# Mutating a nanobody against an Enterococcus cecorum DUF234 protein

Our target was the DUF234 domain-containing protein from Enterococcus cecorum.

Target sequence: MGSIFEKICTEYLWERLLQNDLSFSFLDLASWWGKNPQTKKQEGIDIMGTFGHTSVFGECKWKNELVDTPVLDQLIHRSQMFPYVDNHYFLFSKTGFTLACQERAEQLDNVELVTLLIFLRICLKFNFAKSCLLC

Starting nanobody, numbered sequentially along the chain: QVQLVESGGGLVQPGGSLRLSCAASGITGRPRSRGWYRQAPGKQRELVARSFSLFKIKYADSVKGRFTISRDNDKSTVYLQMNSLKPEDTAVYYCNIKLKDYDNPEEYDSWGQGTQVTVSS

Predicted structure:
């Protein structure tokens, strides 16, 4: 289910871009794997996209536990391996986020937290918008 | 050449409602955020509401639960619905758009001329 969830999260970001809802752009979205030169460990980024000086980094968590601040901080830390200066972060969760994670993300202008429920609301809203355009 | 035109201000009694609109033209990049600020006489301009995306919005504590920012995605219009207005909300309200050119890492602000909101009995 994890790789299927990553594909769904990737499609979510494409839909947000197509609906002109994001404050940034990207040319493609792909996973990244490599050795972190500072930690000397194999690390991964579930979703990565770039355009010019801008990048987006996504972490997709398909588990029954609420996602907490260390996941966000790790994603931000991993992004520092790259030379981009305008970074945007998305955390995707099956079950949601702790209050602490929500509060930390709210203090940051470039972080969005997305739950499965938010996926459904976006699908309904965009479906309604497309229905209105077709009407 | 971005131009922002606010409308919807006026005089209203305490407890009343107003809806501000900000029409934008000449936008060439992708807006980073859209928002409303206000400035009362003798005070500094302060944030009221700012939207980075549909799901990423900041409100000043003094307006949470009473004010709602919204936008029309394909018309470059941003709104501020102001409910349960108080005399303390009296100010000139300014529309702001923060922009980024695609090939330039720097951001810049564009401001409207402002619209007066007066809440008095």
């Amino acid at each position: 289910m994890g790789s299927i969830f990553e594909k769904i999260c990737t499609e979510y970001l494409w839909e947000r871009l197509l609906q002109n809802d994001l404050s940034f752009s990207f040319l493609d979205l792909a996973s990244w794997w490599g050795k972190n030169p500072q930690t000397k460990k194999q690390e991964g980024i579930d979703i990565m996209g770039t355009f010019g000086h801008t990048s987006v980094f996504g972490e997709c968590k398909w588990k029954n536990e609420l996602v907490d601040t260390p996941v966000l901080d790790q994603l931000i830390h991993r992004s520092q391996m790259f030379p981009y200066v305008d970074n945007h972060y998305f955390l995707f969760s099956k079950t949601g986020f702790t209050l602490a994670c929500q509060e930390r993300a709210e203090q940051l202008d470039n972080v969005e937290l997305v739950t499965l429920l938010i996926f459904l609301r976006i699908c309904l809203k965009f479906n309604f918008a497309k229905s209105c355009l077709l009407c | 050449q971005v131009q922002l035109v606010e409308s919807g201000g006026g005089l209203v009694q305490p407890g009343g409602s107003l809806r501000l609109s900000c029409a934008a033209s000449g936008i060439t990049g992708r807006p980073r955020s859209r928002g409303w600020y206000r400035q009362a006489p003798g005070k500094q301009r302060e944030l009221v509401a700012r939207s980075f995306s549909l799901f990423k919005i900041k409100y000043a504590d003094s307006v949470k639960g009473r004010f709602t920012i919204s936008r029309d995605n394909d018309k470059s219009t941003v709104y501020l619905q102001m409910n349960s207005l108080k005399p303390e909300d009296t100010a000139v309200y300014y529309c702001n758009i923060k922009l980024k050119d695609y090939d330039n890492p720097e951001e810049y602000d564009s401001w409207g001329q402002g619209t007066q909101v007066t809440v008095s009995s």

Every structure and every shift in binding here was predicted by computation, and none was checked by measurement.

## 1. R30K/L54S

Let's begin with R30K/L54S. In the binder's CDR1, R30 hydrogen-bonded to target N20, S25 and the L22 backbone, and lay against S23 and F24. In CDR2, L54 made a backbone hydrogen bond to target D21.

The variant was predicted to lose much of its affinity. It settled into no reliable binding pose, so we had no contacts to explain the loss. The starting design remained our template, the best design so far.

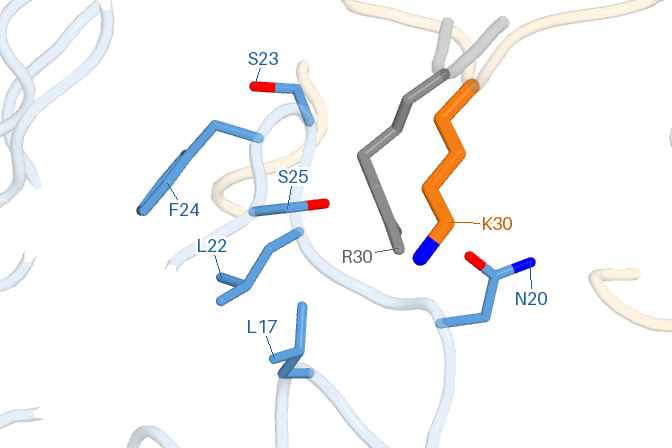
R30K laid onto the template's pose near target N20, L22, S23, F24 and S25, with the old side chain gray, the new one orange and target residues blue. These views use one predicted model apiece and draw its polar contacts as dashes; the text counts only contacts that most of the models share.

## 2. R32L/P105A

R32, in CDR1, formed a salt bridge with target D86 and hydrogen bonds to H88 and the S23 backbone. P105, in CDR3, only grazed target H53 and V85.

Once R32L/P105A was introduced, predicted binding was neither tighter nor weaker, and the template stayed. L32 merely brushed target S23, while A105 rested on V85. Binder K100 picked up a salt bridge to target D86, perhaps compensating for the missing arginine.

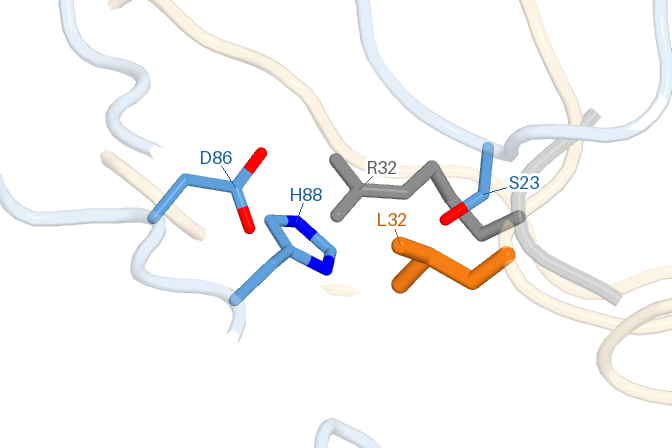
R32L with target S23, D86 and H88.

## 3. R30P

R30P replaced the arginine that hydrogen-bonded along the target's N20–S25 loop.

Modelled binding resembled that of the template, which we kept. Proline gave up the hydrogen bonds but still lay against target S23 and F24, and binder framework residue R71 gained a hydrogen bond to the target's N20 backbone. Apparently the arginine's polar contacts were dispensable.

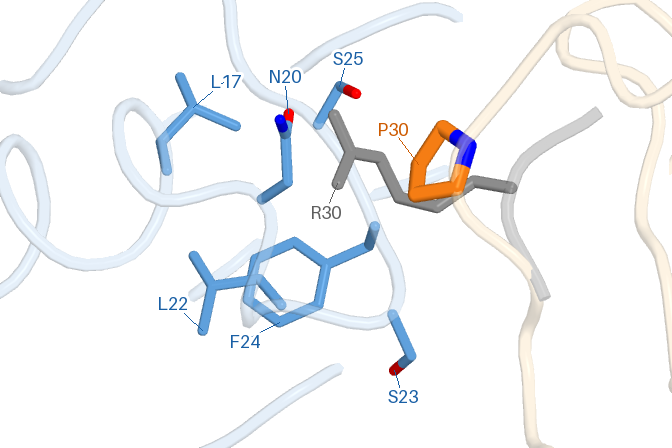
R30P beside the target loop from N20 to S25.

## 4. F52W

F52W enlarged a CDR2 ring that sat against target D109.

Engineered into the template, the mutation preserved predicted binding and was not adopted. Tryptophan sat against the same aspartate, while binder K58 lost its salt bridge to it. There seemed to be room for a larger ring, but no net reward.

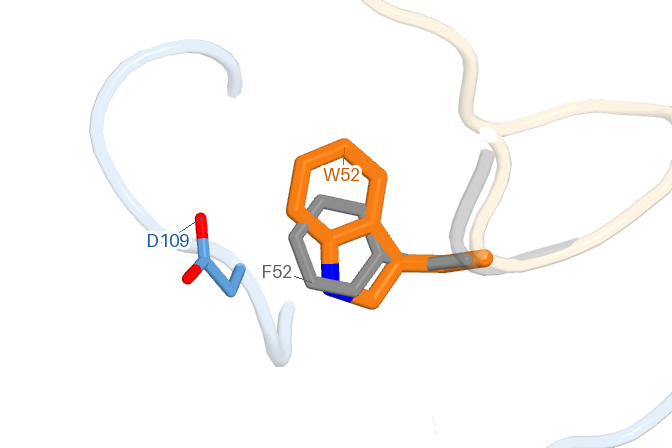
F52W with target D109.

## 5. F52W/K58R

This mutant combined F52W with K58R, changing two CDR2 residues that met target D109, one by packing and one through a salt bridge.

The complex was predicted to be tighter than with the template. W52 stayed against D109, and R58 both formed the salt bridge and hydrogen-bonded to the target's E106 backbone, although binder R30 lost its bonds to target N20 and L22. Since F52W alone had been neutral, the gain pointed to arginine, at least alongside tryptophan. Its long reach and multiple donors probably let it serve two partners. Both mutations entered the template.

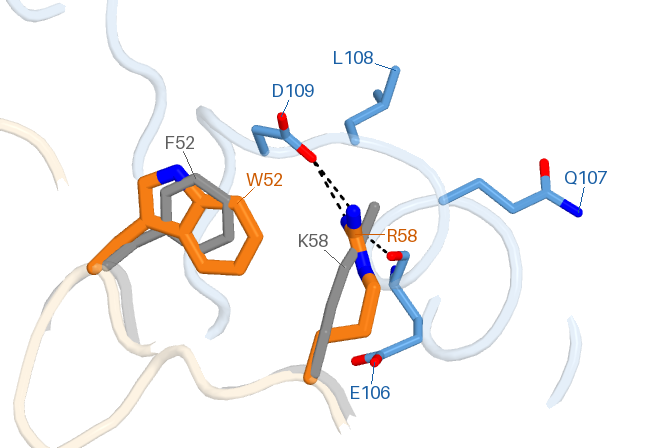
F52W/K58R with target E106, Q107, L108 and D109.

## 6. R30P/L54S/F55I

In this template, R30 touched target S23, F24 and S25. L54 kept its backbone bond to target D21 and leaned on D21, K125 and F126, while its CDR2 neighbour F55 lay against target R16, I118 and I122.

Predicted affinity improved after R30P/L54S/F55I, and all three were carried forward. P30 only skimmed the target loop. S54 added a second hydrogen bond to D21, and I55 packed against the two helical isoleucines. A hydroxyl beside a carboxylate and a branched hydrocarbon on a nonpolar patch were both plausible gains, though we could not divide the credit. Notice that L54S, part of mutant 1, was compatible with improvement here.

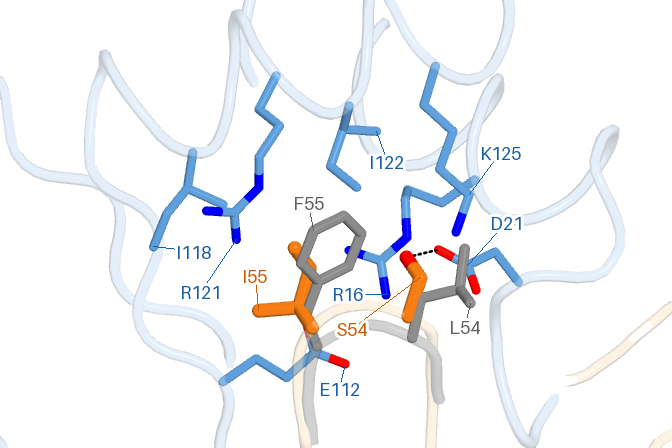
L54S/F55I with target R16, D21, I118, I122 and K125.

## 7. S54L/Y102P

S54 now made two hydrogen bonds to target D21, and Y102, in CDR3, rested on target F51.

The S54L/Y102P variant was expected to lose a great deal of affinity, so the template stood. L54 touched target D21, I122 and K125 but kept only the backbone hydrogen bond. P102 left F51 and barely reached target H53 and T54. The missing hydroxyl, the missing ring or proline's constraint on the loop could each have contributed.

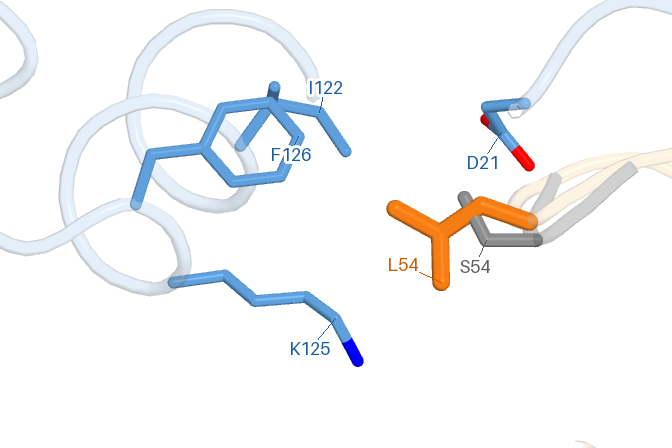
S54L with target D21, I122, K125 and F126.

## 8. K100F

K100, in CDR3, lay against target D86 without forming a salt bridge in this template.

Once K100F was introduced, the nanobody became a tighter binder in the prediction, and this mutant became the template. F100 also lay against D86. Binder P105 settled onto target H53 and V85, and binder K56 onto target V111, while Y102 lost target F51. Why would removing a positive charge beside an aspartate help? Perhaps the lysine had paid to shed water without pairing its charge, whereas a rigid ring helped seat CDR3.

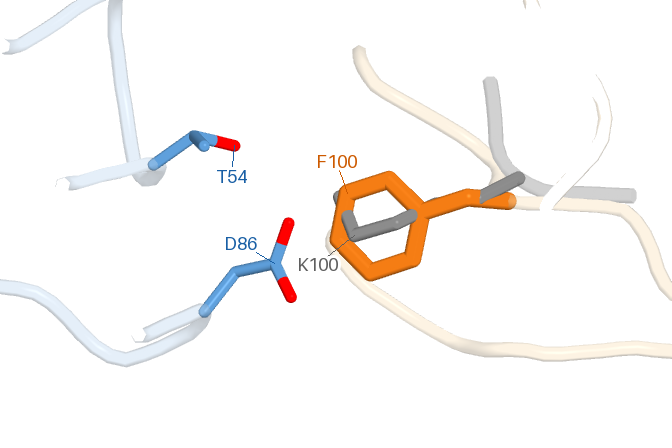
K100F with target T54 and D86.

## 9. I55Q/R58K/Y102P

I55 packed against target I118 and I122, R58 held target D109 and the E106 backbone, and Y102 now just brushed target S23, F24, H53 and T54.

Predicted binding by I55Q/R58K/Y102P trailed far behind the template's, and we kept none of the mutations. No dependable pose emerged. Disturbing a nonpolar patch, a charged contact and a loop together may have been too much, but we could not single out a cause.

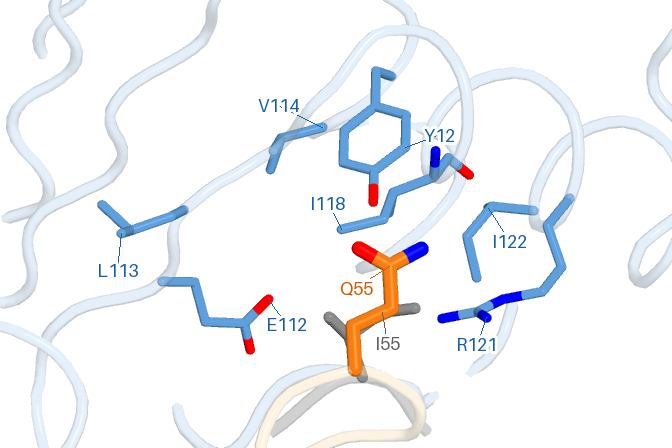
I55Q laid onto the template's pose near target Y12, E112, I118, R121 and I122.

## 10. G29F

G29, in CDR1, had no lasting contact with the target.

Engineered into the template, G29F loosened modelled binding and was dropped. Phenylalanine found no steady partner either, while binder P30 lost target F24 and binder R32 lost its hydrogen bond to target H88. The effect looked indirect: glycine may have allowed a loop shape that a bulky residue disfavored.

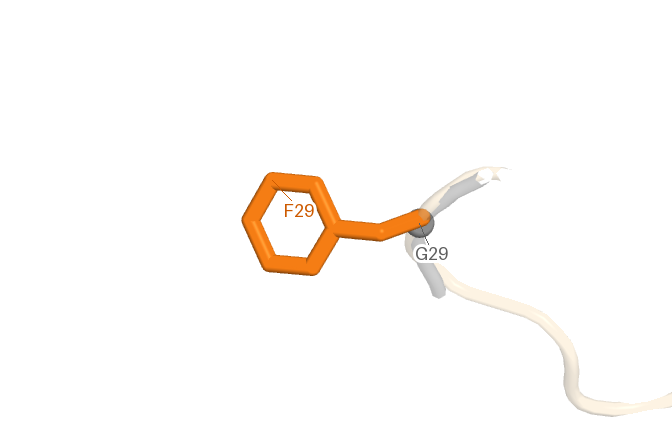
G29F, with no target residue close enough to be drawn.

## 11. P105V

P105V altered the CDR3 proline that rested on target H53 and V85.

The predicted complex was looser than with the template, so proline stayed. Valine touched the same two residues, and binder R32 again lost its bond to target H88. The local contacts did not explain the result, though proline's rigidity may have helped this version of the loop.

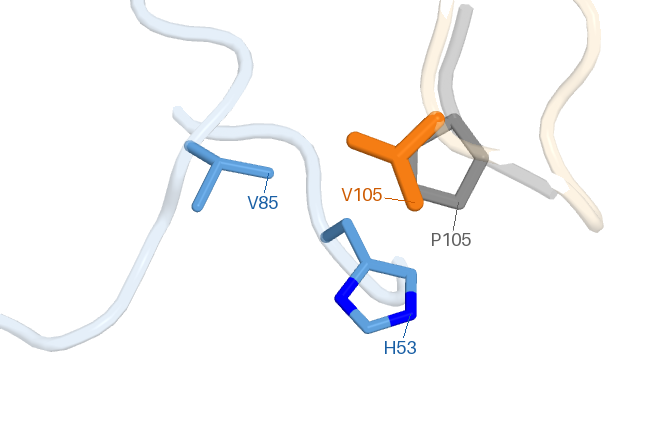
P105V with target H53 and V85.

## 12. G29F/I55Q

Here G29F, at a position without steady contacts, was paired with I55Q, at the residue covering target I118 and I122.

Predicted affinity was sharply reduced, and the template held. F29 again found no partner, and the contact losses seen with G29F alone recurred. Q55 only grazed target Y12, R16, E112, I118 and I122, and binder K56 lost its packing on target V111. The drop exceeded that of G29F alone, suggesting that a polar amide suited the isoleucine patch poorly.

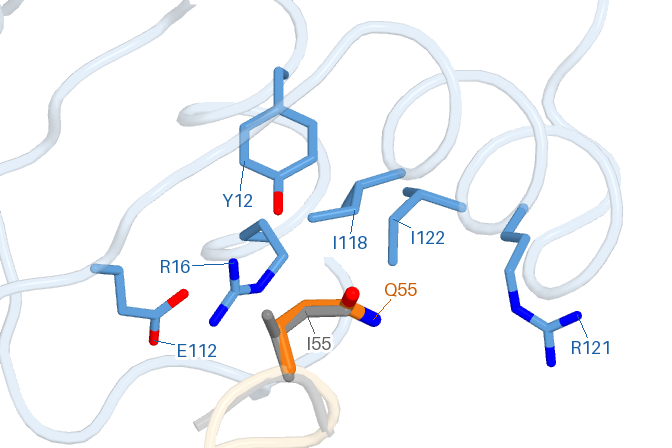
I55Q with target Y12, R16, E112, I118 and I122.

## 13. W52F/L99R/P105G

W52 sat against target D109, L99 in CDR3 had no steady target contact, and P105 rested on target H53 and V85.

The W52F/L99R/P105G variant was predicted to lose affinity and was set aside. F52 still met D109, R99 gained no stable contact, and G105 barely reached H53. Binder Y102 picked up target F24, S25 and F51, but P30 lost its packing on target S23 and F24. A more flexible, rearranged CDR3 was one possible cause among the three changes.

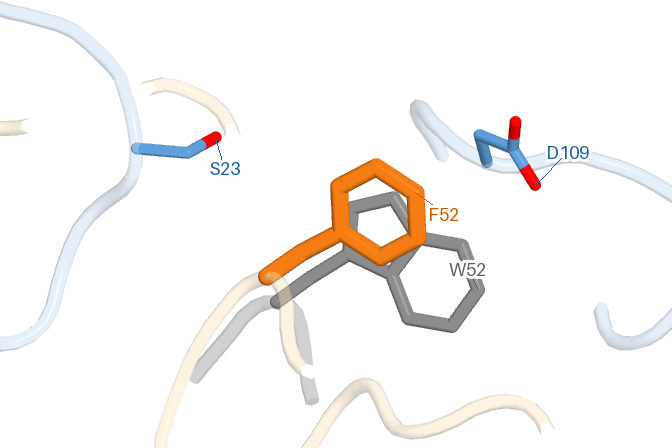
W52F with target S23 and D109.

## 14. S54Q

S54Q lengthened the polar side chain of the residue that was doubly hydrogen-bonded to target D21.

With it introduced, the nanobody was predicted to be a much weaker binder, so serine stayed. Q54 kept the backbone bond, touched target F126 and hydrogen-bonded to K125, but lost the second bond to D21. Binder S53 also lost its packing on D21. As with leucine, a longer side chain had traded that bond for other contacts, which suggested that serine's short reach mattered, and not polarity alone.

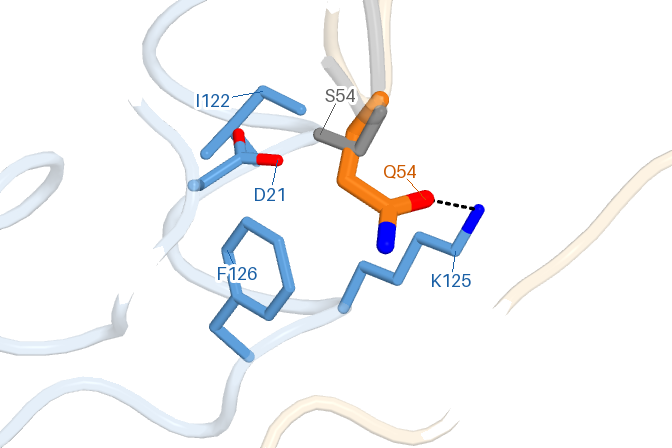
S54Q with target D21, I122, K125 and F126.

## 15. R32H/W52R/F100N

R32 engaged target S23, D86 and H88, while the rings of W52 and F100 lay against target D109 and D86, respectively.

Computed binding by R32H/W52R/F100N fell far short of the template's, and nothing was carried forward. H32 only brushed S23. R52 hydrogen-bonded to target S23 and the D109 backbone, N100 bonded to the S23 backbone, and binder R50 gained a salt bridge to D109. These new polar contacts apparently could not make up for losing two rings and the contacts with D86.

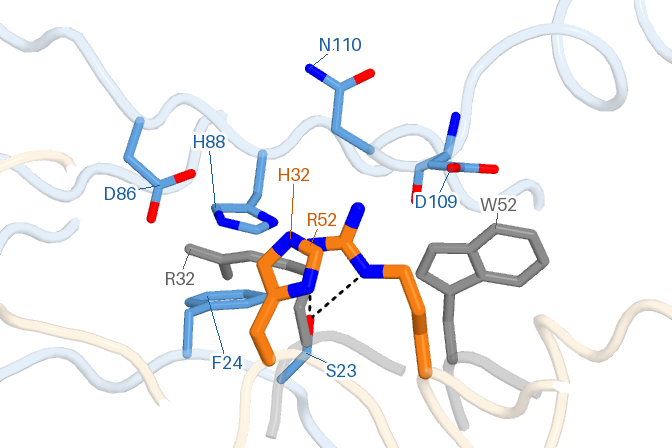
R32H/W52R with target S23, D86, H88 and D109.

## 16. I55Q/P105V

This mutant changed I55, on target I118 and I122, together with P105, on target H53 and V85.

Engineered into the template, I55Q/P105V loosened predicted binding and was not kept. V105 retained both partners, while Q55 again only skimmed its surroundings. P105V alone had given a broadly similar loss, so the cost of glutamine was less clear here than beside G29F.

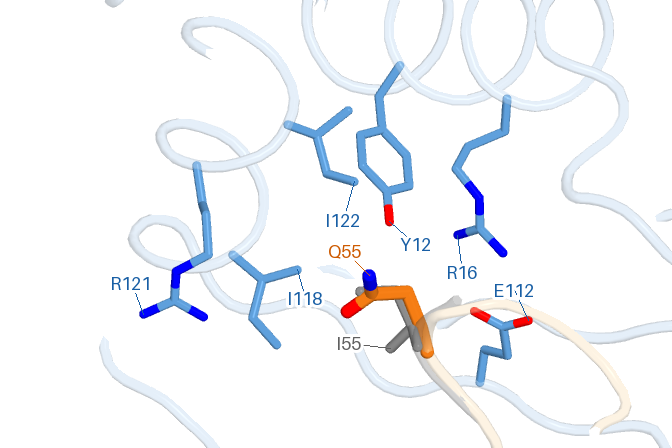
I55Q with target Y12, R16, E112, I118 and I122.

## What the predictions favored

The best design was mutant 8, carrying R30P/F52W/L54S/F55I/K58R/K100F. It was predicted to bind far better than the starting nanobody, with moderate confidence in the modelled interface.

Final sequence: QVQLVESGGGLVQPGGSLRLSCAASGITGPPRSRGWYRQAPGKQRELVARSWSSIKIRYADSVKGRFTISRDNDKSTVYLQMNSLKPEDTAVYYCNIKLFDYDNPEEYDSWGQGTQVTVSS

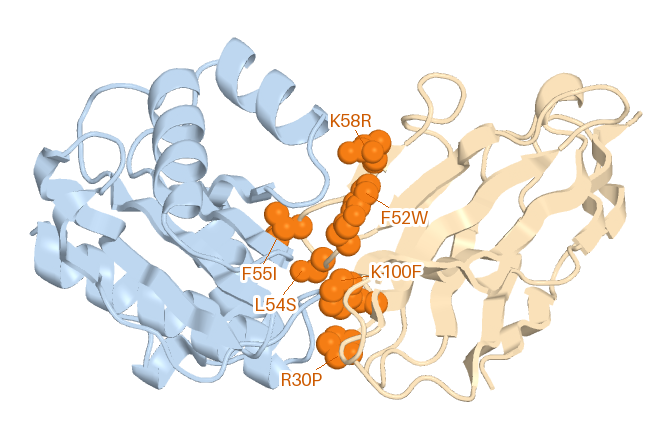
The final complex, with the target pale blue, the binder pale orange and the side chains that differed from the start as orange spheres.

So what did this target want? CDR2 carried much of the modelled interface. The predictions favored a small hydroxyl at binder position 54 for target D21, a nonpolar residue at 55 for I118 and I122, and an aromatic ring at 52 with arginine at 58 around D109. Three binder residues were never varied but held contacts throughout the region: S53 with target R16 and E112, K56 with the backbone of target A105, L108 and V111, and R71 with target D21.

In CDR3, the predictions favored phenylalanine at 100 against target D86 and proline at 105 against H53 and V85. In CDR1, proline sufficed at 30, and R32 bridged to target D86, although an early mutant managed without it.

They argued against bulk at binder position 29, longer side chains at 54, valine at 105 and probably glutamine at 55. Proline at 102 and polar replacements for the rings at 52 and 100 also looked risky, though they were tested only alongside other mutations.